Mutations in a minibinder against DNA polymerase III subunit delta

The target was DNA polymerase III subunit delta from Flavobacteriales.

Target sequence: MFVYLDMFLNDVLGHDVQKKSLAGSLAVKRVPHAQLFEGADGNGLLTVALAYANTVVCGDNPRETSIRKALRMVHPDIHFVFPTAATSGIKTKPTSNDFLNKWRGFVSEQPFGSLYNWMRYLEAENKQGIINVNDALSVIEKVRFKSFEGGWKCVIIWHAEKLTLAASNKLLKSIEEPPAKTLFILLCPDAYKLIATIRSRCQRTRFGGVEQNLIAQHLEKKGVARTLSAAVASQSKGNVGKALELVGQQNELAQYEDWFVAWVRTAFRAKGNKAVVLELSKWSQSLASKGIETQKQFLSFAIQTFRAALMNHYKLEAVASFHPKTDFKLERFASFIHGANILPIITSLEDSIYHLSRNGSPQMIFAELSFKLTRLLHTKA

Starting binder sequence: MDIFEVLEEMLREFRKHPSPEHFEKILEEKKEEVKAKGLSDDEVELVFEIVKEVYRMYMESLE

Folding the sequences together gives this model.
Amino acid sequence: MFVYLDMFLNDVLGHDVQKKSLAGSLAVKRVPHAQLFEGADGNGLLTVALAYANTVVCGDNPRETSIRKALRMVHPDIHFVFPTAATSGIKTKPTSNDFLNKWRGFVSEQPFGSLYNWMRYLEAENKQGIINVNDALSVIEKVRFKSFEGGWKCVIIWHAEKLTLAASNKLLKSIEEPPAKTLFILLCPDAYKLIATIRSRCQRTRFGGVEQNLIAQHLEKKGVARTLSAAVASQSKGNVGKALELVGQQNELAQYEDWFVAWVRTAFRAKGNKAVVLELSKWSQSLASKGIETQKQFLSFAIQTFRAALMNHYKLEAVASFHPKTDFKLERFASFIHGANILPIITSLEDSIYHLSRNGSPQMIFAELSFKLTRLLHTKA
Amino acid sequence: MDIFEVLEEMLREFRKHPSPEHFEKILEEKKEEVKAKGLSDDEVELVFEIVKEVYRMYMESLE
Repeated sequence: MFVYLDMFLNDVLGHDVQKKSLAGSLAVKRVPHAQLFEGADGNGLLTVALAYANTVVCGDNPRETSIRKALRMVHPDIHFVFPTAATSGIKTKPTSNDFLNKWRGFVSEQPFGSLYNWMRYLEAENKQGIINVNDALSVIEKVRFKSFEGGWKCVIIWHAEKLTLAASNKLLKSIEEPPAKTLFILLCPDAYKLIATIRSRCQRTRFGGVEQNLIAQHLEKKGVARTLSAAVASQSKGNVGKALELVGQQNELAQYEDWFVAWVRTAFRAKGNKAVVLELSKWSQSLASKGIETQKQFLSFAIQTFRAALMNHYKLEAVASFHPKTDFKLERFASFIHGANILPIITSLEDSIYHLSRNGSPQMIFAELSFKLTRLLHTKA
Repeated sequence: MDIFEVLEEMLREFRKHPSPEHFEKILEEKKEEVKAKGLSDDEVELVFEIVKEVYRMYMESLE
């Protein structure tokens, strides 16, 4: 028994060369006590570091409870250090320990997330995240005690380039001469942003992008359509975090397209059909129930779509910039857009954005806009 | 005027977010004006039904 030694690393997306090297070091029981993982946010360095730390700490014959603690990021012999900032809940002298619950949530939801994504998760996106001297002191104290489970202790320092000079100096001795069975894994995008004395003590492992086909397969397993998965994987250039970001952007655009298509098709059916008034009212109230940022983004999408329809109507080359995410046919829609109605339509959409920004009622704004759009779409050329 | 033009104009009147009492007063005052726009009795009834529903949804959003 057995079998759990490789389970953590086998689940990590990509990086087969690095995983093989790390597993080889474990197999011969030669674990460098200070390691530096270098690579871009989104390439999955943290997923490798977690898997490696879990493997080292859980050991050759792990108990089921130790495995569960490791997978939940609550193992008492695995310590996390990461950039923080003051927030509404923690206003002075924040440390990584103050945010461990949020950190676990963030890593679970966004295992390929960037430092910016983490600061946004903290609602501190306008602040520089740092790892202060109190973080360094806290982890130095923890690793001086015997491990809780009798084996290795591991410290993962995410974005080690955010260590203040004071924090770096405090850690230096522990990195040079660590306590028994203590592993430091430092992660950073660029090793040269880490002070030279720490960098020189670490065994460096460089992580490039993940292979395009592996990214595409990962997206397909998450339910992303095969065609989109391939396109996004190609565009991401090996960065899984970027690929996931691109998927999110495409899903929003497809949703806005669906809303827009339903809206304008209903408005077109209005001629001679009074029941459409009720359908437009229902559509309007559905949009009014969304948040203000969603409402404004949808209206901006609508403006761009009407502009694209105008260009198509006049056979302008710029039409190629419109790429529908659904079966929407811009060409059929464009036949209803002309010089007499385009300016009033765009103006009405822009006015609606303005009134929403001024605390206007979405219920009334979207309903009025829907009935006005219906009239404008039936305006003769 | 057609029903869409009437609805557009009616909803514009309520952008100022009137109180429930003021809303009902404006609605009653507009009743004869809407009838004069050439809509059928069924169309007039539908106009007021929709305007009342939109206002109700707005008031619920404030809770």

The structures and binding effects described here, however plausible, were computed and not measured.

1. Mutation of leucine 7 to phenylalanine, in the binder's first helix, was predicted to be inconsequential. Leu7 lay against Val277 and Phe371 of the target, and the aromatic ring reached the same hydrophobic pair. Nearby, binder Ile3 lost touch with target Val277, and binder Phe4 exchanged target Leu280 for Lys271, while binder Arg15 gained some packing. The larger residue seemed to redistribute contacts without net benefit, and the starting design remained the baseline.

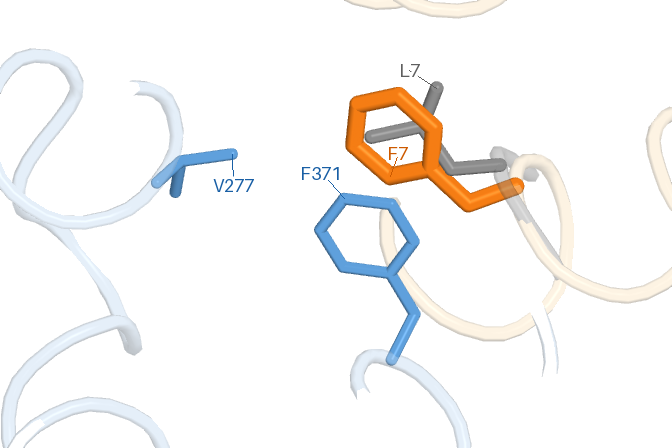
Binder leucine 7 to phenylalanine beside target Val277 and Phe371, with the old side chain gray, the new one orange and the target's residues blue. In every panel, a dashed line is a polar contact in that particular model; the discussion ignores those that don't recur across predictions.

2. When valine 54 to leucine was introduced into the third helix of the baseline, predicted binding declined steeply. Val54 had rested on Gln363, Met364 and Ala367 of the target, but the mutant could not be placed on the target with any confidence. Leucine is just as nonpolar, but it is longer and branches farther from the backbone, so the likely difficulty was a lack of room. The mutation was discarded.

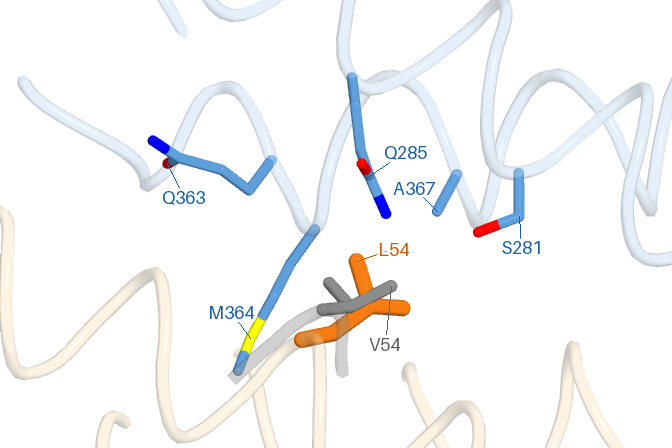
Binder valine 54 to leucine, with target Ser281, Gln285, Gln363, Met364 and Ala367.

3. The modelled interaction of the leucine 7 to glutamate mutant was far weaker than that of the baseline. No reliable binding arrangement emerged to replace the one in which Leu7 met target Val277 and Phe371. A carboxylate there would have to shed water without finding a compensating charge. That penalty probably explained why a site that had accommodated phenylalanine did not accept glutamate, and the leucine stayed.

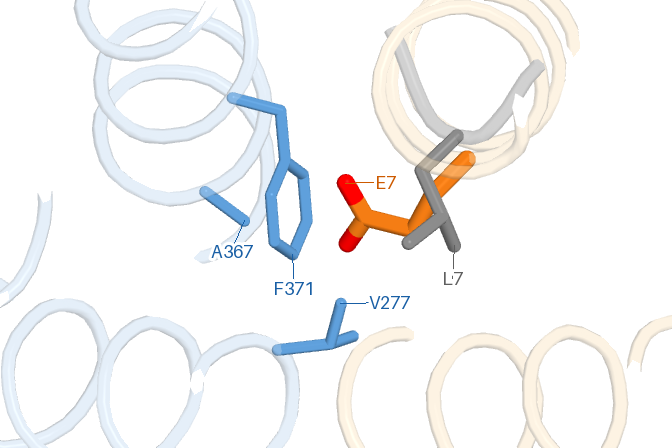
Binder leucine 7 to glutamate, superposed on the earlier design's pose, with target Val277, Ala367 and Phe371.

4. The valine 54 to threonine form of the binder was expected to grip the target more tightly. Threonine kept the contacts with target Gln363 and Met364, gave up the one with Ala367 and showed no new hydrogen bond, so the contacts alone did not account for the gain. It retains the compact, branched shape of valine with a hydroxyl in place of a methyl group, which may have suited a confined site bordered by a polar glutamine. This mutant became the baseline.

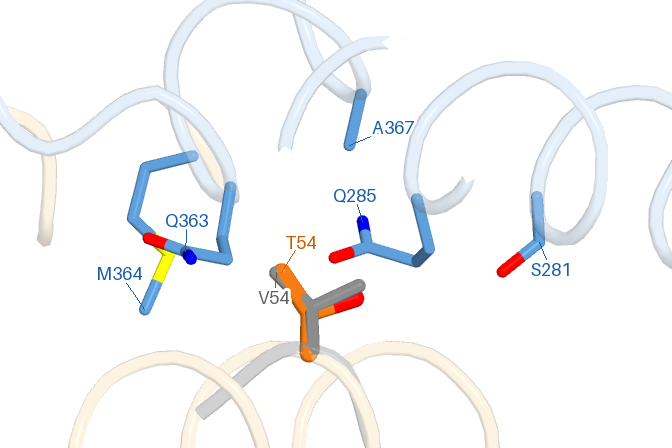
Binder valine 54 to threonine, with target Ser281, Gln285, Gln363, Met364 and Ala367.

5. Changing glutamate 8 to glutamine, in the first helix, was computed to be detrimental. Glu8 had touched target Lys372 and formed a salt bridge with target Arg375. Gln8 still reached Lys372 and also met target Glu368, but its link to Arg375 was reduced to a hydrogen bond. Binder Glu5 took up a salt bridge with that arginine, apparently without making good the loss. A negative charge seemed preferable so near these basic residues, and Glu8 was retained.

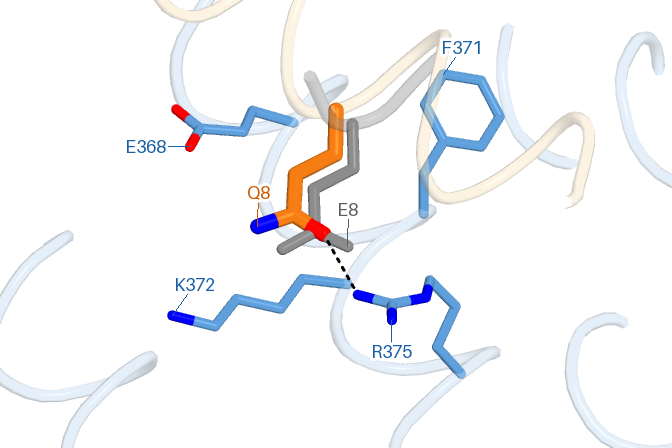
Binder glutamate 8 to glutamine, with target Glu368, Phe371, Lys372 and Arg375.

6. When leucine 7 to phenylalanine was introduced again, now alongside Thr54, predicted binding declined. As before, the ring lay on target Val277 and Phe371, while binder Ile3 lost Val277 and binder Phe4 lost target Leu280. This time binder Arg15 gained no packing, and binder Arg12 came near the like charge of target Lys372. In both backgrounds the ring appeared to displace its neighbours, a cost that may have been offset only in the first. The baseline kept Leu7.

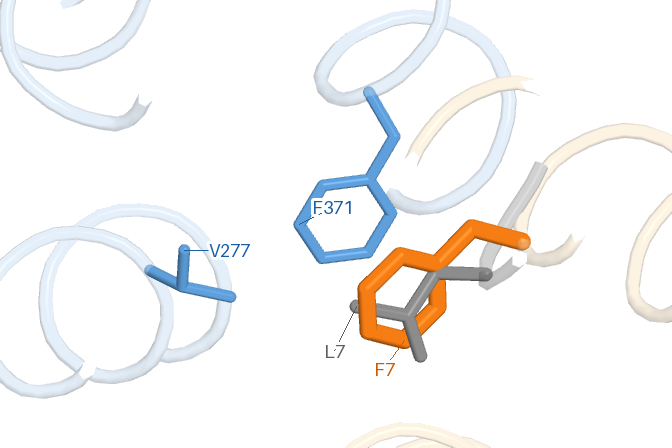
Binder leucine 7 to phenylalanine in the Thr54 background, with target Val277 and Phe371.

7. The leucine 11 to phenylalanine mutant made a stronger modelled interaction than the baseline. Leu11, one turn along the first helix from Leu7, had covered Ala367, Glu368 and Phe371 of the target. Phe11 preserved all of these contacts and extended to Met364. Elsewhere, binder Glu8 gained target Phe371 and binder Tyr58 gained Met364, while binder Ile50 lost Phe371 and binder His17 lost its contacts with target Asn359 and Gly360. The broad ring probably covered this largely nonpolar stretch of helix more completely, outweighing those losses. Phe11 joined Thr54 in the baseline.

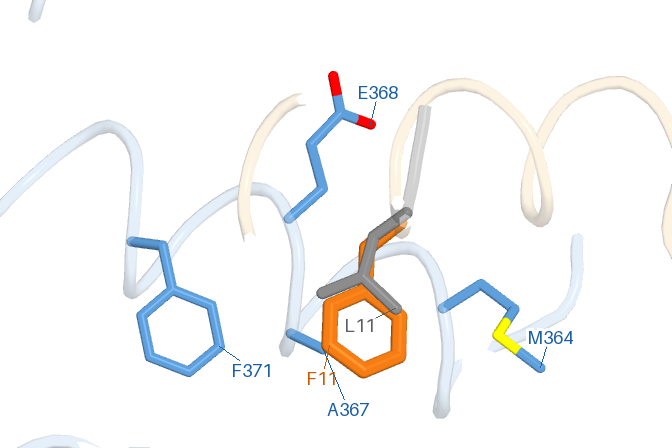
Binder leucine 11 to phenylalanine, with target Met364, Ala367, Glu368 and Phe371.

8. The leucine 46 to aspartate form was predicted to hold the target far less tightly. From the binder's third helix, Leu46 had leaned on target Val277 and Leu278, whereas Asp46 made no lasting contact with the target. A short, charged side chain offers little to an aliphatic surface, and the loss of nonpolar cover was the likely cause. The mutation was not kept.

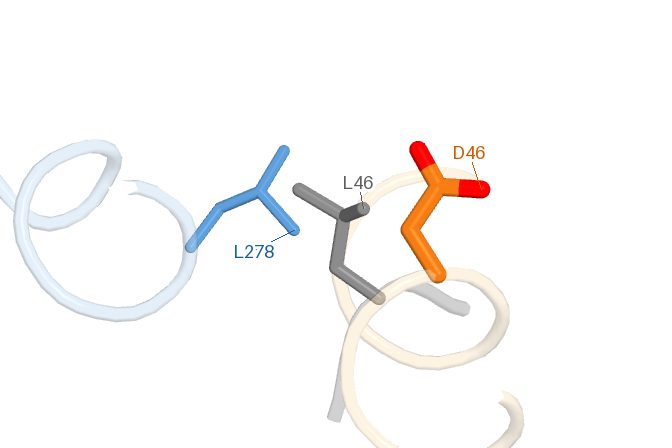
Binder leucine 46 to aspartate near target Leu278, with the old binder superposed on the new pose.

9. Mutation of leucine 46 to isoleucine had no appreciable effect on computed binding. Ile46 only grazed target Val277 and Leu278, against which leucine had sat more fully. Taken with the aspartate mutant, this suggested that nonpolar character mattered more at this position than an exact fit. The baseline was unchanged.

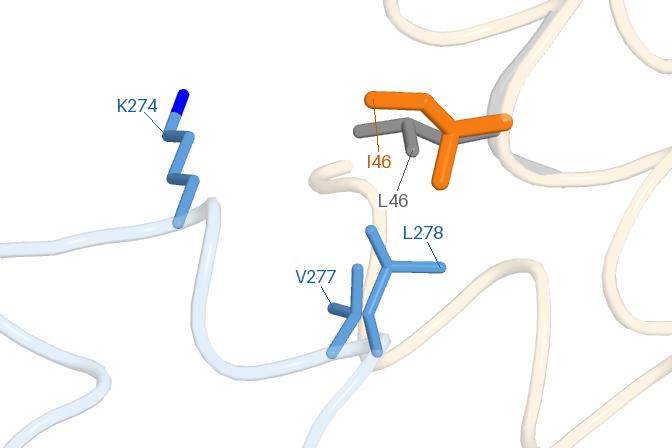
Binder leucine 46 to isoleucine, with target Lys274, Val277 and Leu278.

10. With arginine 12 to alanine introduced into the first helix, predicted binding held steady. Arg12 had formed a salt bridge with target Glu368 but had also stood near the positive charge of target Arg375. Alanine still touched Glu368 and removed both the attraction and the repulsion, which may have roughly cancelled. A salt bridge also appeared between binder Glu43 and target Lys274. With no net advantage to the change, Arg12 stayed.

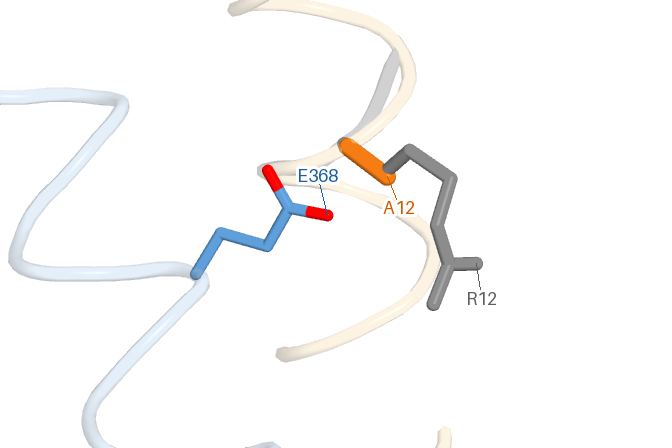
Binder arginine 12 to alanine, with target Glu368.

11. The modelled interaction of the methionine 57 to glutamate mutant matched that of the baseline. Met57, late in the third helix, had only target Gln285 as a partner, and Glu57 lay against the same residue. Unlike positions 7 and 46, this one faced a polar side chain, where a carboxylate could presumably remain hydrated. The mutation was tolerated but not carried forward.

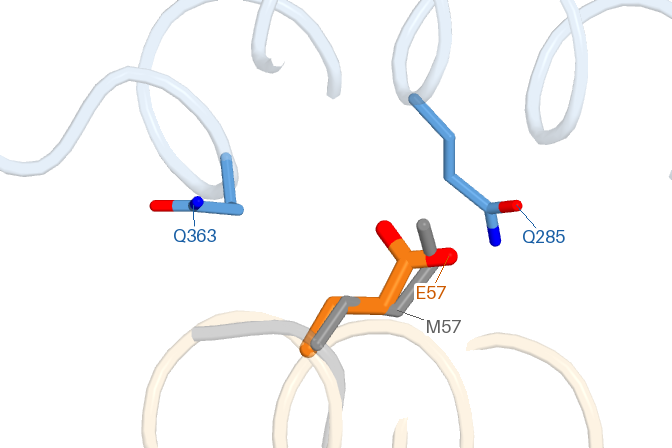
Binder methionine 57 to glutamate, with target Gln285 and Gln363.

12. The arginine 12 to lysine form was expected to grip the target about as tightly as the baseline. Lys12 touched target Glu368 but, despite its charge, reproduced neither the salt bridge to that residue nor the close approach to target Arg375. Its agreement with the alanine mutant implied that the arginine's ion pair contributed little overall. The baseline again stood.

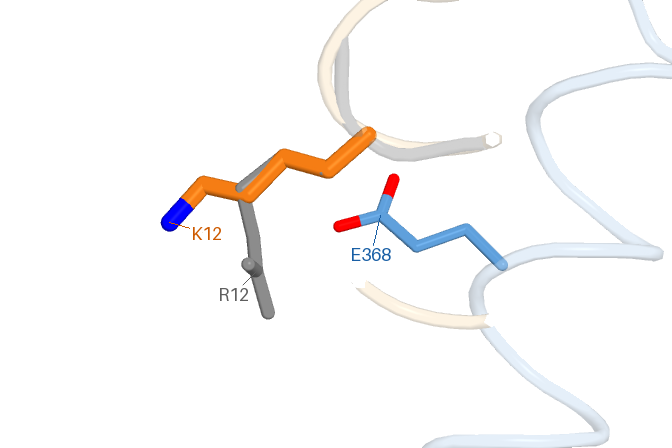
Binder arginine 12 to lysine, with target Glu368.

13. Changing isoleucine 3 to methionine, near the start of the first helix, was predicted to make little difference. Ile3 had touched target Val277, and the longer Met3 reached target Lys274 as well. The salt bridge from binder Glu43 to Lys274 also reappeared. These additions at the edge of the interface were perhaps too exposed to matter, and Ile3 was retained.

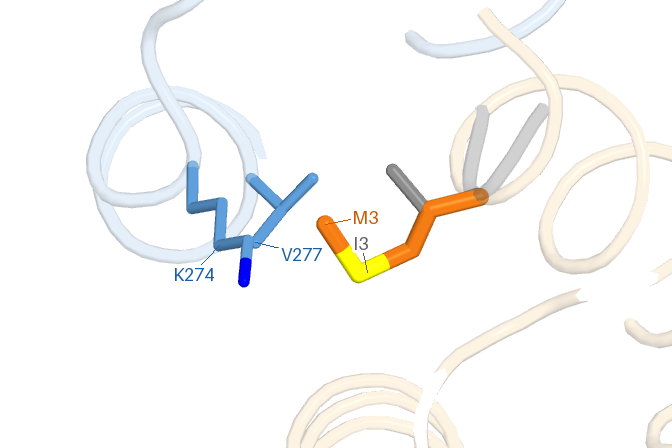
Binder isoleucine 3 to methionine, with target Lys274 and Val277.

14. When glutamate 5 to alanine was introduced into the first helix, computed binding stayed level. Glu5 had rested against target Arg375 without forming a salt bridge, and Ala5 had no persistent partner on the target. The contact seemed dispensable, probably because binder Glu8 already paired with that arginine. The mutation was not adopted.

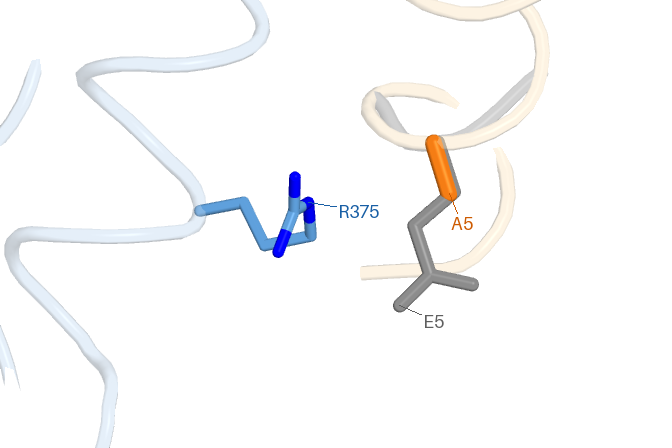
Binder glutamate 5 to alanine, with target Arg375.

15. The isoleucine 50 to histidine mutant lost much of the baseline's predicted interaction strength. Ile50, in the third helix between Leu46 and Thr54, had spanned Val277, Leu278 and Ser281 of the target. His50 kept only the serine. The flat, polar imidazole was presumably a poor match for the aliphatic surface that isoleucine had covered, and the mutation was rejected.

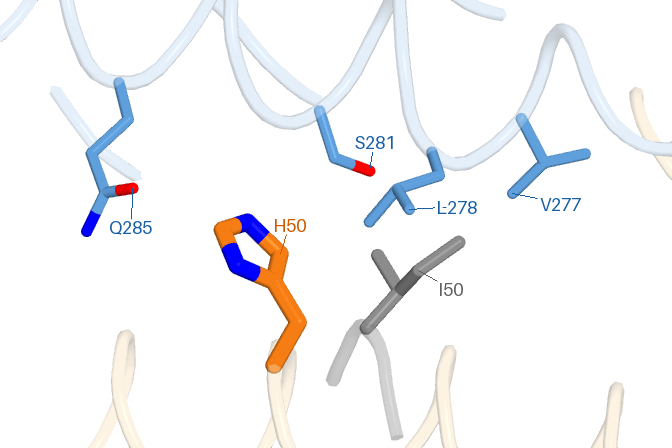
Binder isoleucine 50 to histidine, with target Val277, Leu278, Ser281 and Gln285.

The best design overall was mutant 7, which combined valine 54 to threonine with leucine 11 to phenylalanine. Its interface was modelled with confidence, and it was predicted to bind far better than the starting design.

Final binder sequence: MDIFEVLEEMFREFRKHPSPEHFEKILEEKKEEVKAKGLSDDEVELVFEIVKETYRMYMESLE

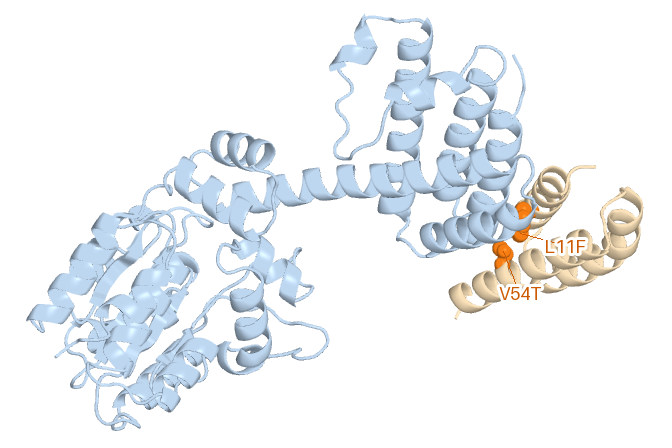
The final complex, with the target pale blue, the binder pale orange and the side chains that differ from the start as orange spheres.

The predictions favored nonpolar cover for two neighbouring patches of the target. Around target Val277 and Leu278, this meant aliphatic binder residues: leucine at 7, leucine or isoleucine at 46, and isoleucine at 50. Along target Met364, Ala367 and Phe371, it meant an aromatic ring at binder position 11. Beside target Gln363 and Met364, position 54 needed a compact side chain, with threonine preferred to valine. At position 8, an acid paired with target Arg375 did better than the neutral amide.

Binder Phe4, Phe14, Tyr55 and Tyr58 supplied further packing, and binder Arg15 paired with target Glu368, but none of these was mutated to test its importance. Binder positions 3, 5, 12 and 57 accepted the substitutions tried with little predicted effect. The changes to avoid, by these predictions, were an acid at 7 or 46, histidine at 50, loss of the charge at 8, and extra bulk at 54 or, less severely, at 7.